Our target is a bacterial thioesterase superfamily protein: MDNDFEIINRHLVVSKDLNFYGNLHGGVMLLWIDEAGYLYAVEKIGYANLVTVSLENVRFQNPARNGDAVVVQGRIKTVGRSSLTIQTRALVRDPEGPREIITCDITYVCLKDGKPFSYFKSPDYLQRAK

Our starting binder is a nanobody: DVQLVESGGGLVQAGGSLRLSCAASGFYFSEYHMYWGRQAPGKGREWVSGIINFGNYAAYASSVKGRFTISRDNAKNTLYLQMNNLKPEDTALYYCARSFIFDSVINLDHIDHWGQGTQVTVSS

Backbone model:
């Protein structure tokens, strides 16, 4: 087993999160994915002024249901000078094994004054790099 | 003038360990993602491992995962590769490399500079 994914956070599915069919609403799942991807990106590059520019390869694999504990995971796909792409996935750990809910690639762009910015030039990065 | 100078290679018996170093100069080391590649006799150069400029995320080729550890010390402008449980198939010339792009899939097209390499020979 060679899983490079790291756990970012977890969400309990509750009744307010459900769609008409009683499954986790796809929009809520996407919100959780984008929040997790953002937090992961900030942790890895030490720069918080990021905007989401694209979601790609979004695939809903299986439903999540009321009472499921959804684990959101991520790993780095690419890091450029002012952008990065995070591979995300969410799963529920069933007794018989993991049930994958969604996979998605999210690309963020670092901004300063509304323009793309190379994060390694920020004061916060320079402090952390020493 | 960009320089990447590898060291730490040598002859080692299978199951042994080596630690490679790459001394970087002529550029701002902490702005670049760093890589190790290798080339076995008669074969093309292959990606071994990469590490982002902050040093807090690394990726490995499946053939070395769990055995090799990449790391960097940005204060010393040095990249490292700790190689454990070495196998004869690890015999190769090992190269240090840099890129302004990190790509976690096997892709060397973004590398803009390579070192001259350090030889690792693993005997049976």
């Amino acid at each position: 087993m060679d899983n490079d994914f790291e756990i970012i956070n977890r969400h309990l599915v509750v009744s307010k999160d459900l769609n008409f069919y009683g499954n986790l609403h796809g929009g809520v799942m996407l919100l959780w994915i984008d929040e997790a991807g953002y937090l992961y990106a900030v942790e890895k590059i030490g720069y918080a002024n990021l905007v989401t520019v694209s979601l790609e390869n979004v695939r809903f694999q299986n439903p999540a249901r009321n009472g499921d504990a959804v684990v959101v995971q991520g790993r780095i796909k690419t890091v450029g000078r002012s952008s990065l792409t995070i591979q995300t996935r969410a799963l529920v750990r069933d007794p018989e094994g993991p049930r994958e809910i969604i996979t998605c690639d999210i690309t963020y762009v670092c901004l300063k004054d509304g323009k793309p910015f190379s994060y390694f030039k920020s004061p916060d990065y320079l402090q952390r790099a020493k | 003038d960009v320089q990447l100078v590898e060291s730490g290679g040598g002859l080692v018996q299978a199951g042994g360990s080596l630690r490679l170093s790459c001394a970087a100069s002529g550029f701002y080391f902490s702005e670049y993602h760093m890589y190790w590649g290798r080339q076995a006799p008669g074969k093309g150069r292959e990606w071994v491992s990469g590490i982002i400029n902050f040093g807090n995320y690394a990726a490995y080729a499946s053939s070395v995962k769990g055995r090799f550890t990449i790391s960097r010390d940005n204060a010393k402008n040095t990249l490292y590769l700790q190689m454990n449980n070495l196998k004869p198939e690890d015999t190769a010339l090992y190269y240090c490399a840099r890129s302004f792009i990190f790509d976690s899939v096997i892709n060397l097209d973004h590398i803009d500079h390579w070192g001259q390499g350090t030889q690792v020979t693993v005997s049976s």

Residues are numbered sequentially along each chain, not by an antibody scheme. The site on the target includes a strand from Arg75 to Val79, the following loop with Arg81, and helical surfaces around Lys44 and Tyr125. The binder meets the strand with Tyr57 from CDR2, His33 from CDR1, and Phe102 and Ser104 from CDR3, while other CDR1 and CDR2 residues face the helices.

All structures and binding changes here are computed predictions, not measurements. Each design is made from the best one so far, which we call the reference, and is ranked against it. Mutations are always in the binder.

We begin with Tyr57→Asn in CDR2, which gives a poorer predicted binder. The tyrosine lies against target Ile76 and hydrogen bonds to its backbone. With asparagine, the binder cannot be placed reliably, perhaps because a short amide cannot supply the ring's reach and surface.

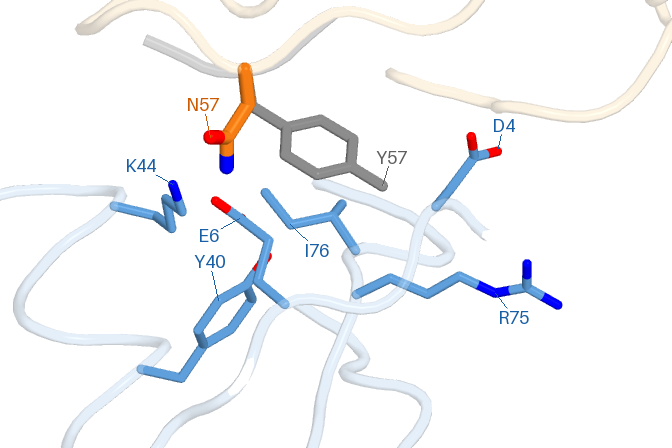
Tyr57→Asn is overlaid on the reference pose near target Lys44, Arg75 and Ile76, with the old side chain gray, the new one orange and target residues blue. Dashes in these pictures mark polar contacts in a single prediction; only those that persist from model to model count as bonds in the text.

The next design pairs Tyr28→Thr in CDR1 with Phe100→Glu in CDR3, and it is a better predicted binder. Neither residue at position 28 holds a lasting contact. Phe100 rests against target Arg81, and Glu100 keeps that contact while adding a salt bridge. Binder Phe54 also picks up target Tyr119. A polar partner plausibly suits the arginine, though we cannot divide the credit between the mutations. Both enter the reference.

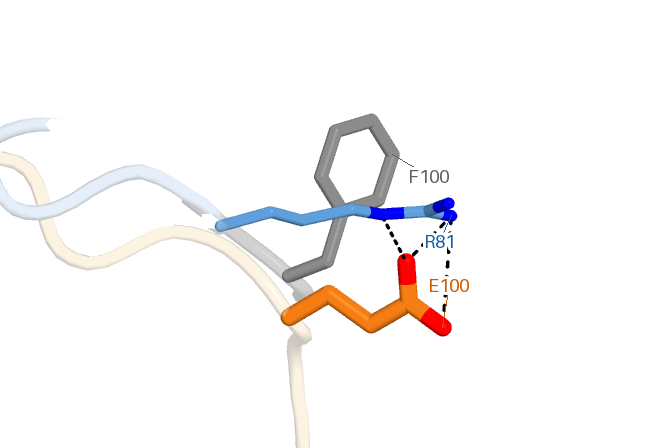
Phe100→Glu is shown beside target Arg81.

With Phe102→Leu in CDR3, we get a far poorer predicted binder. Phe102 covers target Ile76 and Val79, and its backbone hydrogen bonds to that of Val79. The leucine design has no dependable pose, which suggests that hydrophobicity alone is not enough here.

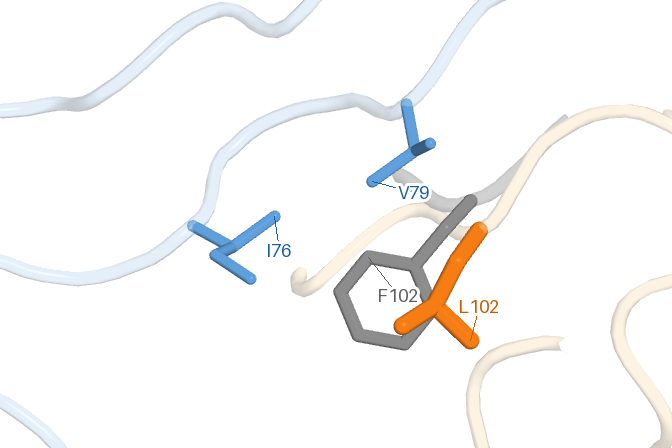
Phe102→Leu appears with target Ile76 and Val79.

Val105→Glu, also in CDR3, makes a better predicted binder. The valine only grazes target Met1, the glutamate finds no steady partner, and binder Phe54 loses its contact with target Tyr119. These contacts do not explain the gain. Glu105 is carried forward.

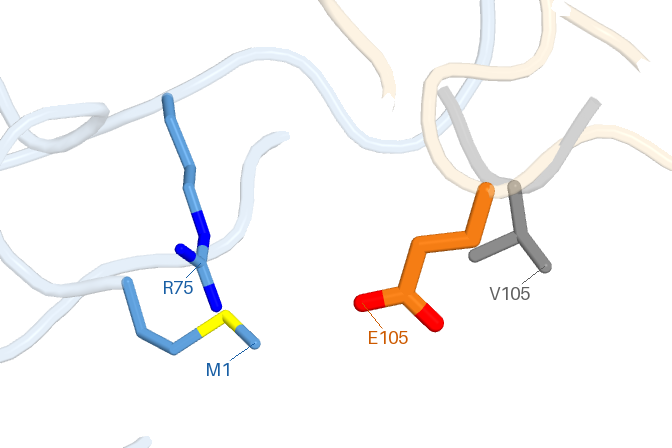
Val105→Glu is drawn with target Met1 and Arg75.

Back in CDR2, the Tyr57→Gln design is a much poorer predicted binder. In this reference, the tyrosine lies against target Lys44, Arg75 and Ile76 and bonds to the Ile76 backbone. Glutamine still touches Ile76 but hydrogen bonds to target Tyr40 instead, and binder Ser104 loses its own bond to the Ile76 backbone. The new bond apparently cannot replace the ring's broad fit.

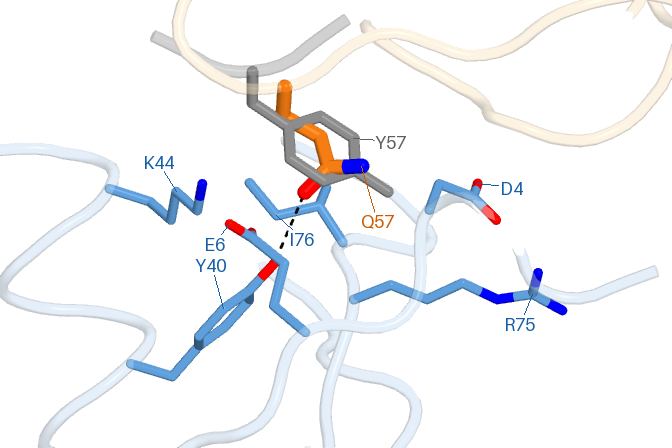
Tyr57→Gln is shown among target Tyr40, Lys44, Arg75 and Ile76.

Phe102→Leu comes up again, now with Glu105 present, and the result is a far poorer predicted binder. The phenylalanine's contacts with target Ile76 and Val79 again give way to an uncertain pose, so the penalty holds in both backgrounds.

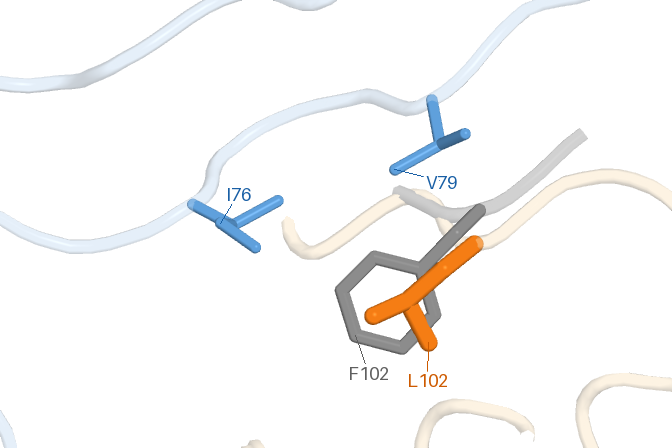
Target Ile76 and Val79 are drawn beside Phe102→Leu.

In CDR1, Ser30→Asp yields a comparable predicted binder. Serine and aspartate both just brush target Tyr125, so the added charge seems to matter little. The reference keeps its serine.

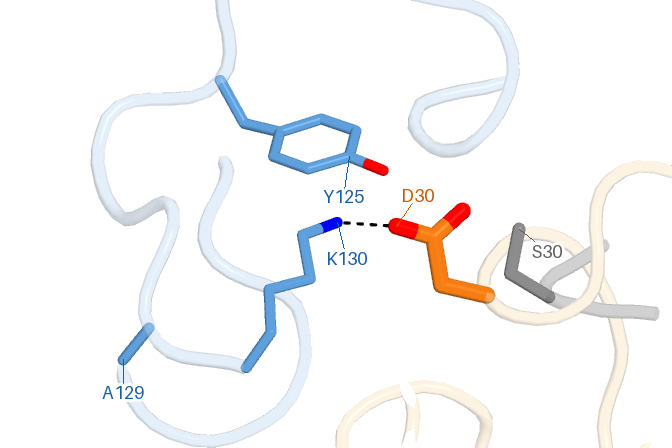
Ser30→Asp appears with target Tyr125, Ala129 and Lys130.

Now take Ile52→Phe in CDR2, a much poorer predicted binder. Isoleucine sits against target Lys44 and Ile76, and phenylalanine reaches both of those plus Val79. However, binder His33 loses its contact with Val79, and binder Asn56 loses a hydrogen bond to the backbone of target Glu43. The larger ring may win its extra contact by displacing its neighbors.

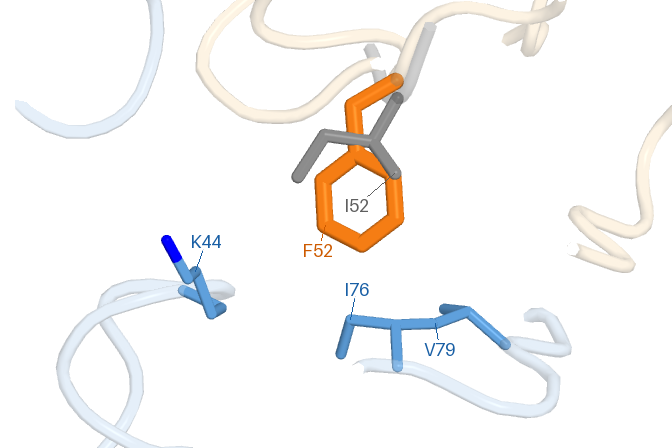
Ile52→Phe is shown with target Lys44, Ile76 and Val79.

Combining Ile52→Trp with Asp103→Tyr in CDR3 produces a far poorer predicted binder. In the reference, Ile52 touches target Lys44 and Ile76, and Asp103 touches target Thr78. With the two aromatics, no convincing pose emerges. Crowding at position 52 would fit the phenylalanine result, but either mutation could contribute.

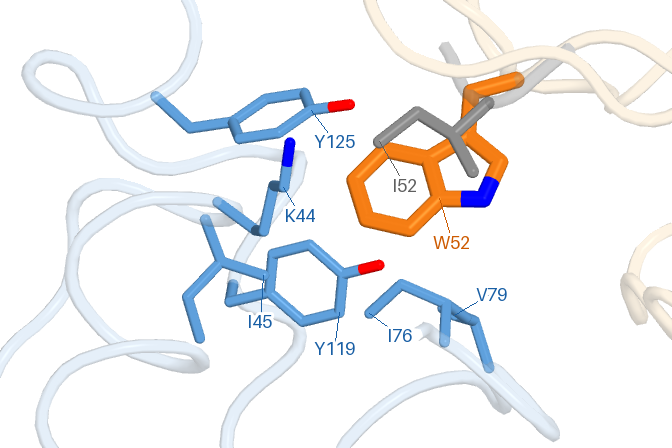
Ile52→Trp is drawn among target Lys44, Ile45, Ile76, Val79, Tyr119 and Tyr125.

The Phe102→Arg design is a much poorer predicted binder. A flexible, charged side chain replaces the ring on target Ile76 and Val79, and the binder's placement becomes uncertain. Arginine is probably a poor match for that nonpolar patch, particularly with target Arg81 nearby.

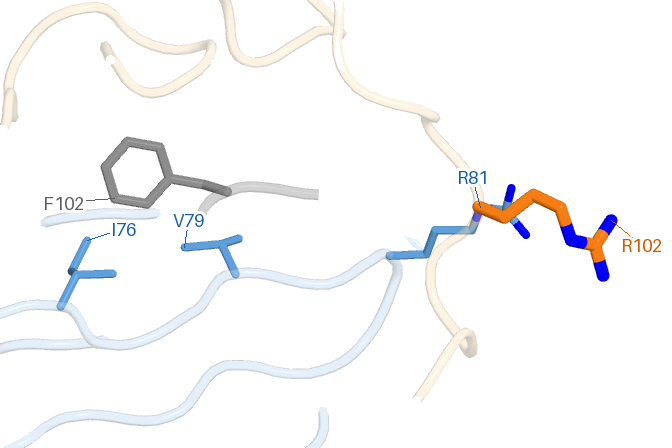
Phe102→Arg is overlaid on the reference pose beside target Ile76, Val79 and Arg81.

Tyr57→Leu gives us a far poorer predicted binder. Leucine touches target Asn3 and Ile76, but gives up Lys44, Arg75 and the hydrogen bond to the Ile76 backbone. Binder Ser104 gains a bond to target Asn3, while binder Ile52 leaves Ile76 and binder Asn56 loses its bonds to target Glu43 and Lys44. Taken with the two amide substitutions, this suggests that the site favors a ring and a hydrogen bonding group together.

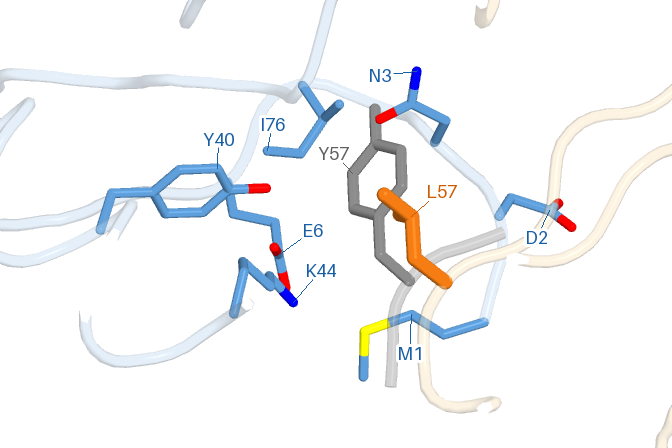
Tyr57→Leu appears with target Asn3, Tyr40, Lys44 and Ile76.

Two CDR2 mutations together, Phe54→Tyr and Asn56→His, make a poorer predicted binder. The ring at position 54 shifts from target Tyr125 and Ala129 to Tyr119. Asn56 hydrogen bonds with target Glu43 and Lys44, whereas histidine only skims those residues and Arg128. Losing the bonds may be costly, but neither mutation is tested alone.

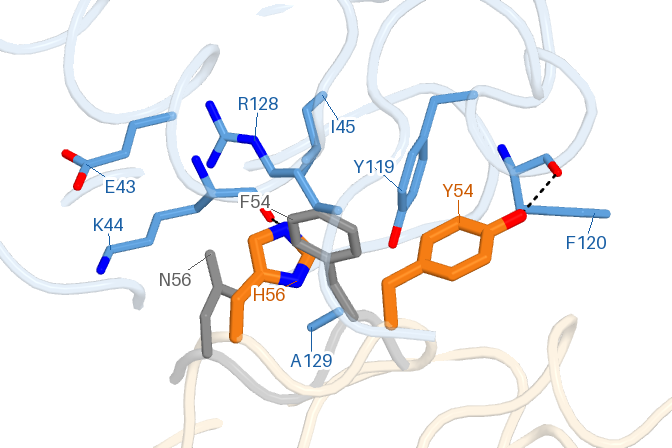
Phe54→Tyr and Asn56→His are shown with target Glu43, Lys44, Tyr119, Arg128 and Ala129.

With Asp103→Leu, the design is a poorer predicted binder. Both side chains rest on target Thr78, and Lys65 in the binder's framework adds contacts with target Asn3. The mutation trades a charge for a nonpolar group, but the contacts leave the decline unexplained.

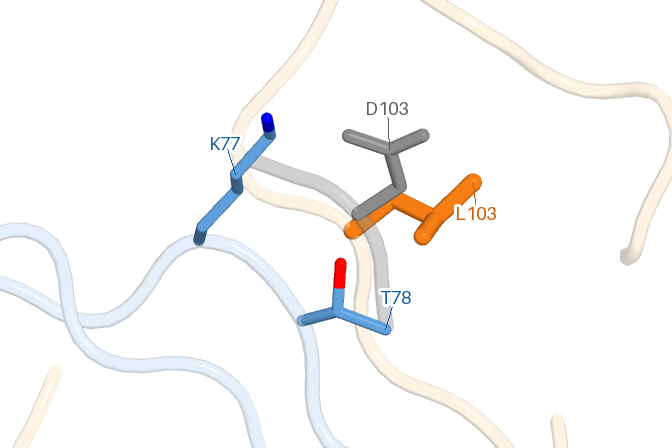
Asp103→Leu is drawn beside target Lys77 and Thr78.

Pair Asn56→Tyr with Phe102→Met, and we have a much poorer predicted binder. These replace one residue that hydrogen bonds to target Glu43 and Lys44 and another that covers target Ile76 and Val79, and no reliable pose remains. That agrees with the other losses of the Phe102 ring, although Tyr56 may share the blame.

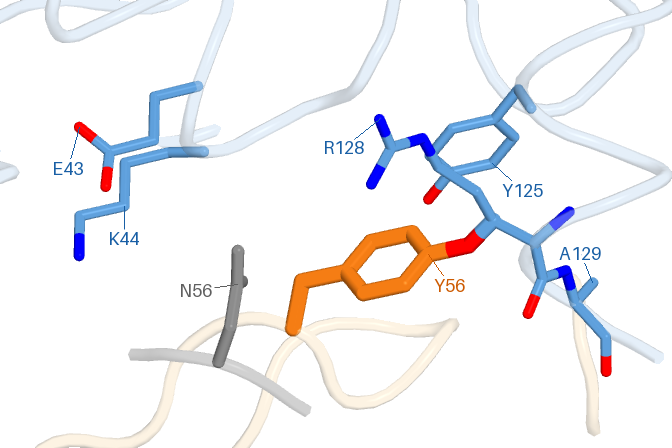
Asn56→Tyr appears among target Glu43, Lys44, Tyr125 and Arg128.

Phe54→Asn in CDR2 yields a better predicted binder. The phenylalanine leans on target Tyr125 and Ala129. Asparagine stays against Tyr125, bonds to it through its own backbone, and uses its side chain to hydrogen bond to the backbone of target Lys44. Binder Asn56 trades its earlier bonds for one to that same backbone, and binder Ile52 loses touch with target Ile76. A small amide seems to suit this spot by linking the two helical surfaces. Asn54 joins the reference.

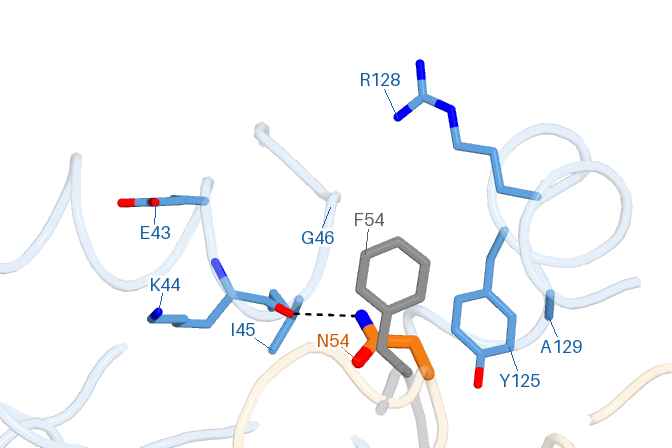
Phe54→Asn is shown with target Lys44, Ile45, Tyr125 and Ala129.

In CDR3, Ile106→Gly produces a better predicted binder. Neither residue holds a steady contact with the target, so the interface offers no direct explanation. Glycine might let the loop settle more easily, but that is conjecture. Gly106 is carried forward.

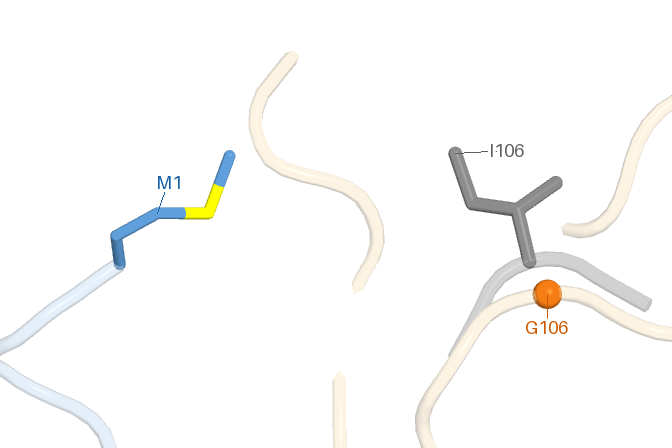
Ile106→Gly is drawn with target Met1.

The Glu100→Gln design is about as good a predicted binder as the reference. The salt bridge with target Arg81 becomes a hydrogen bond, suggesting that a polar partner is enough even without the charge. The reference keeps Glu100.

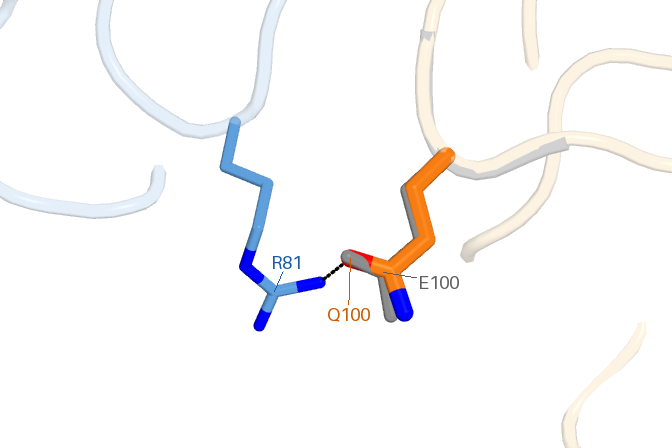
Glu100→Gln appears beside target Arg81.

The best design in this ranked series carries Tyr28→Thr, Phe54→Asn, Phe100→Glu, Val105→Glu and Ile106→Gly. It is a far better predicted binder than the start, and its interface is modelled with confidence.

Here is its sequence: DVQLVESGGGLVQAGGSLRLSCAASGFTFSEYHMYWGRQAPGKGREWVSGIINNGNYAAYASSVKGRFTISRDNAKNTLYLQMNNLKPEDTALYYCARSEIFDSEGNLDHIDHWGQGTQVTVSS

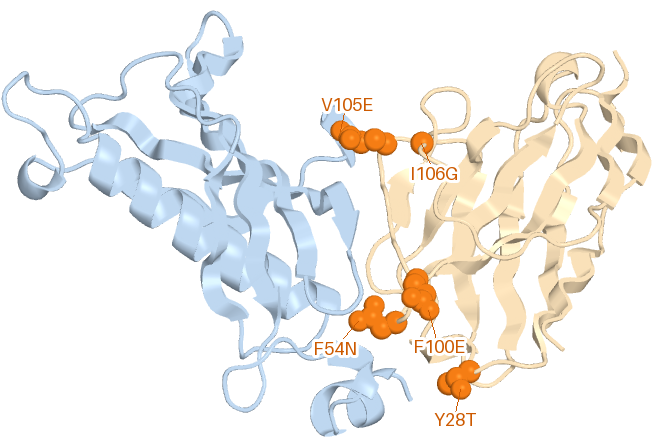
The whole final complex shows the target in pale blue and the binder in pale orange, with side chains that differ from the start as orange spheres.

So what does this target want from a binder? Above all, the predictions favor two aromatic residues against its strand: Tyr57, combining broad contact with a hydrogen bond to the backbone of target Ile76, and Phe102, covering target Ile76 and Val79. Every replacement tried at either position ranks lower. Backbone hydrogen bonds from binder Phe102 and Ser104 to target Val79 and Lys77 complete that modelled grip.

Around this core, the predictions favor polar side chains: asparagines at binder positions 54 and 56 for the target's Lys44 backbone, and glutamate or glutamine at 100 for target Arg81. They also favor Gly106 and Glu105 in the binder, for less clear reasons, although Glu105 does rest on target Lys77 in the final complex.

They disfavor a bulky aromatic at binder position 52, leucine at 103 and, most consistently, giving up the ring at 57 or 102, even for another hydrophobic side chain.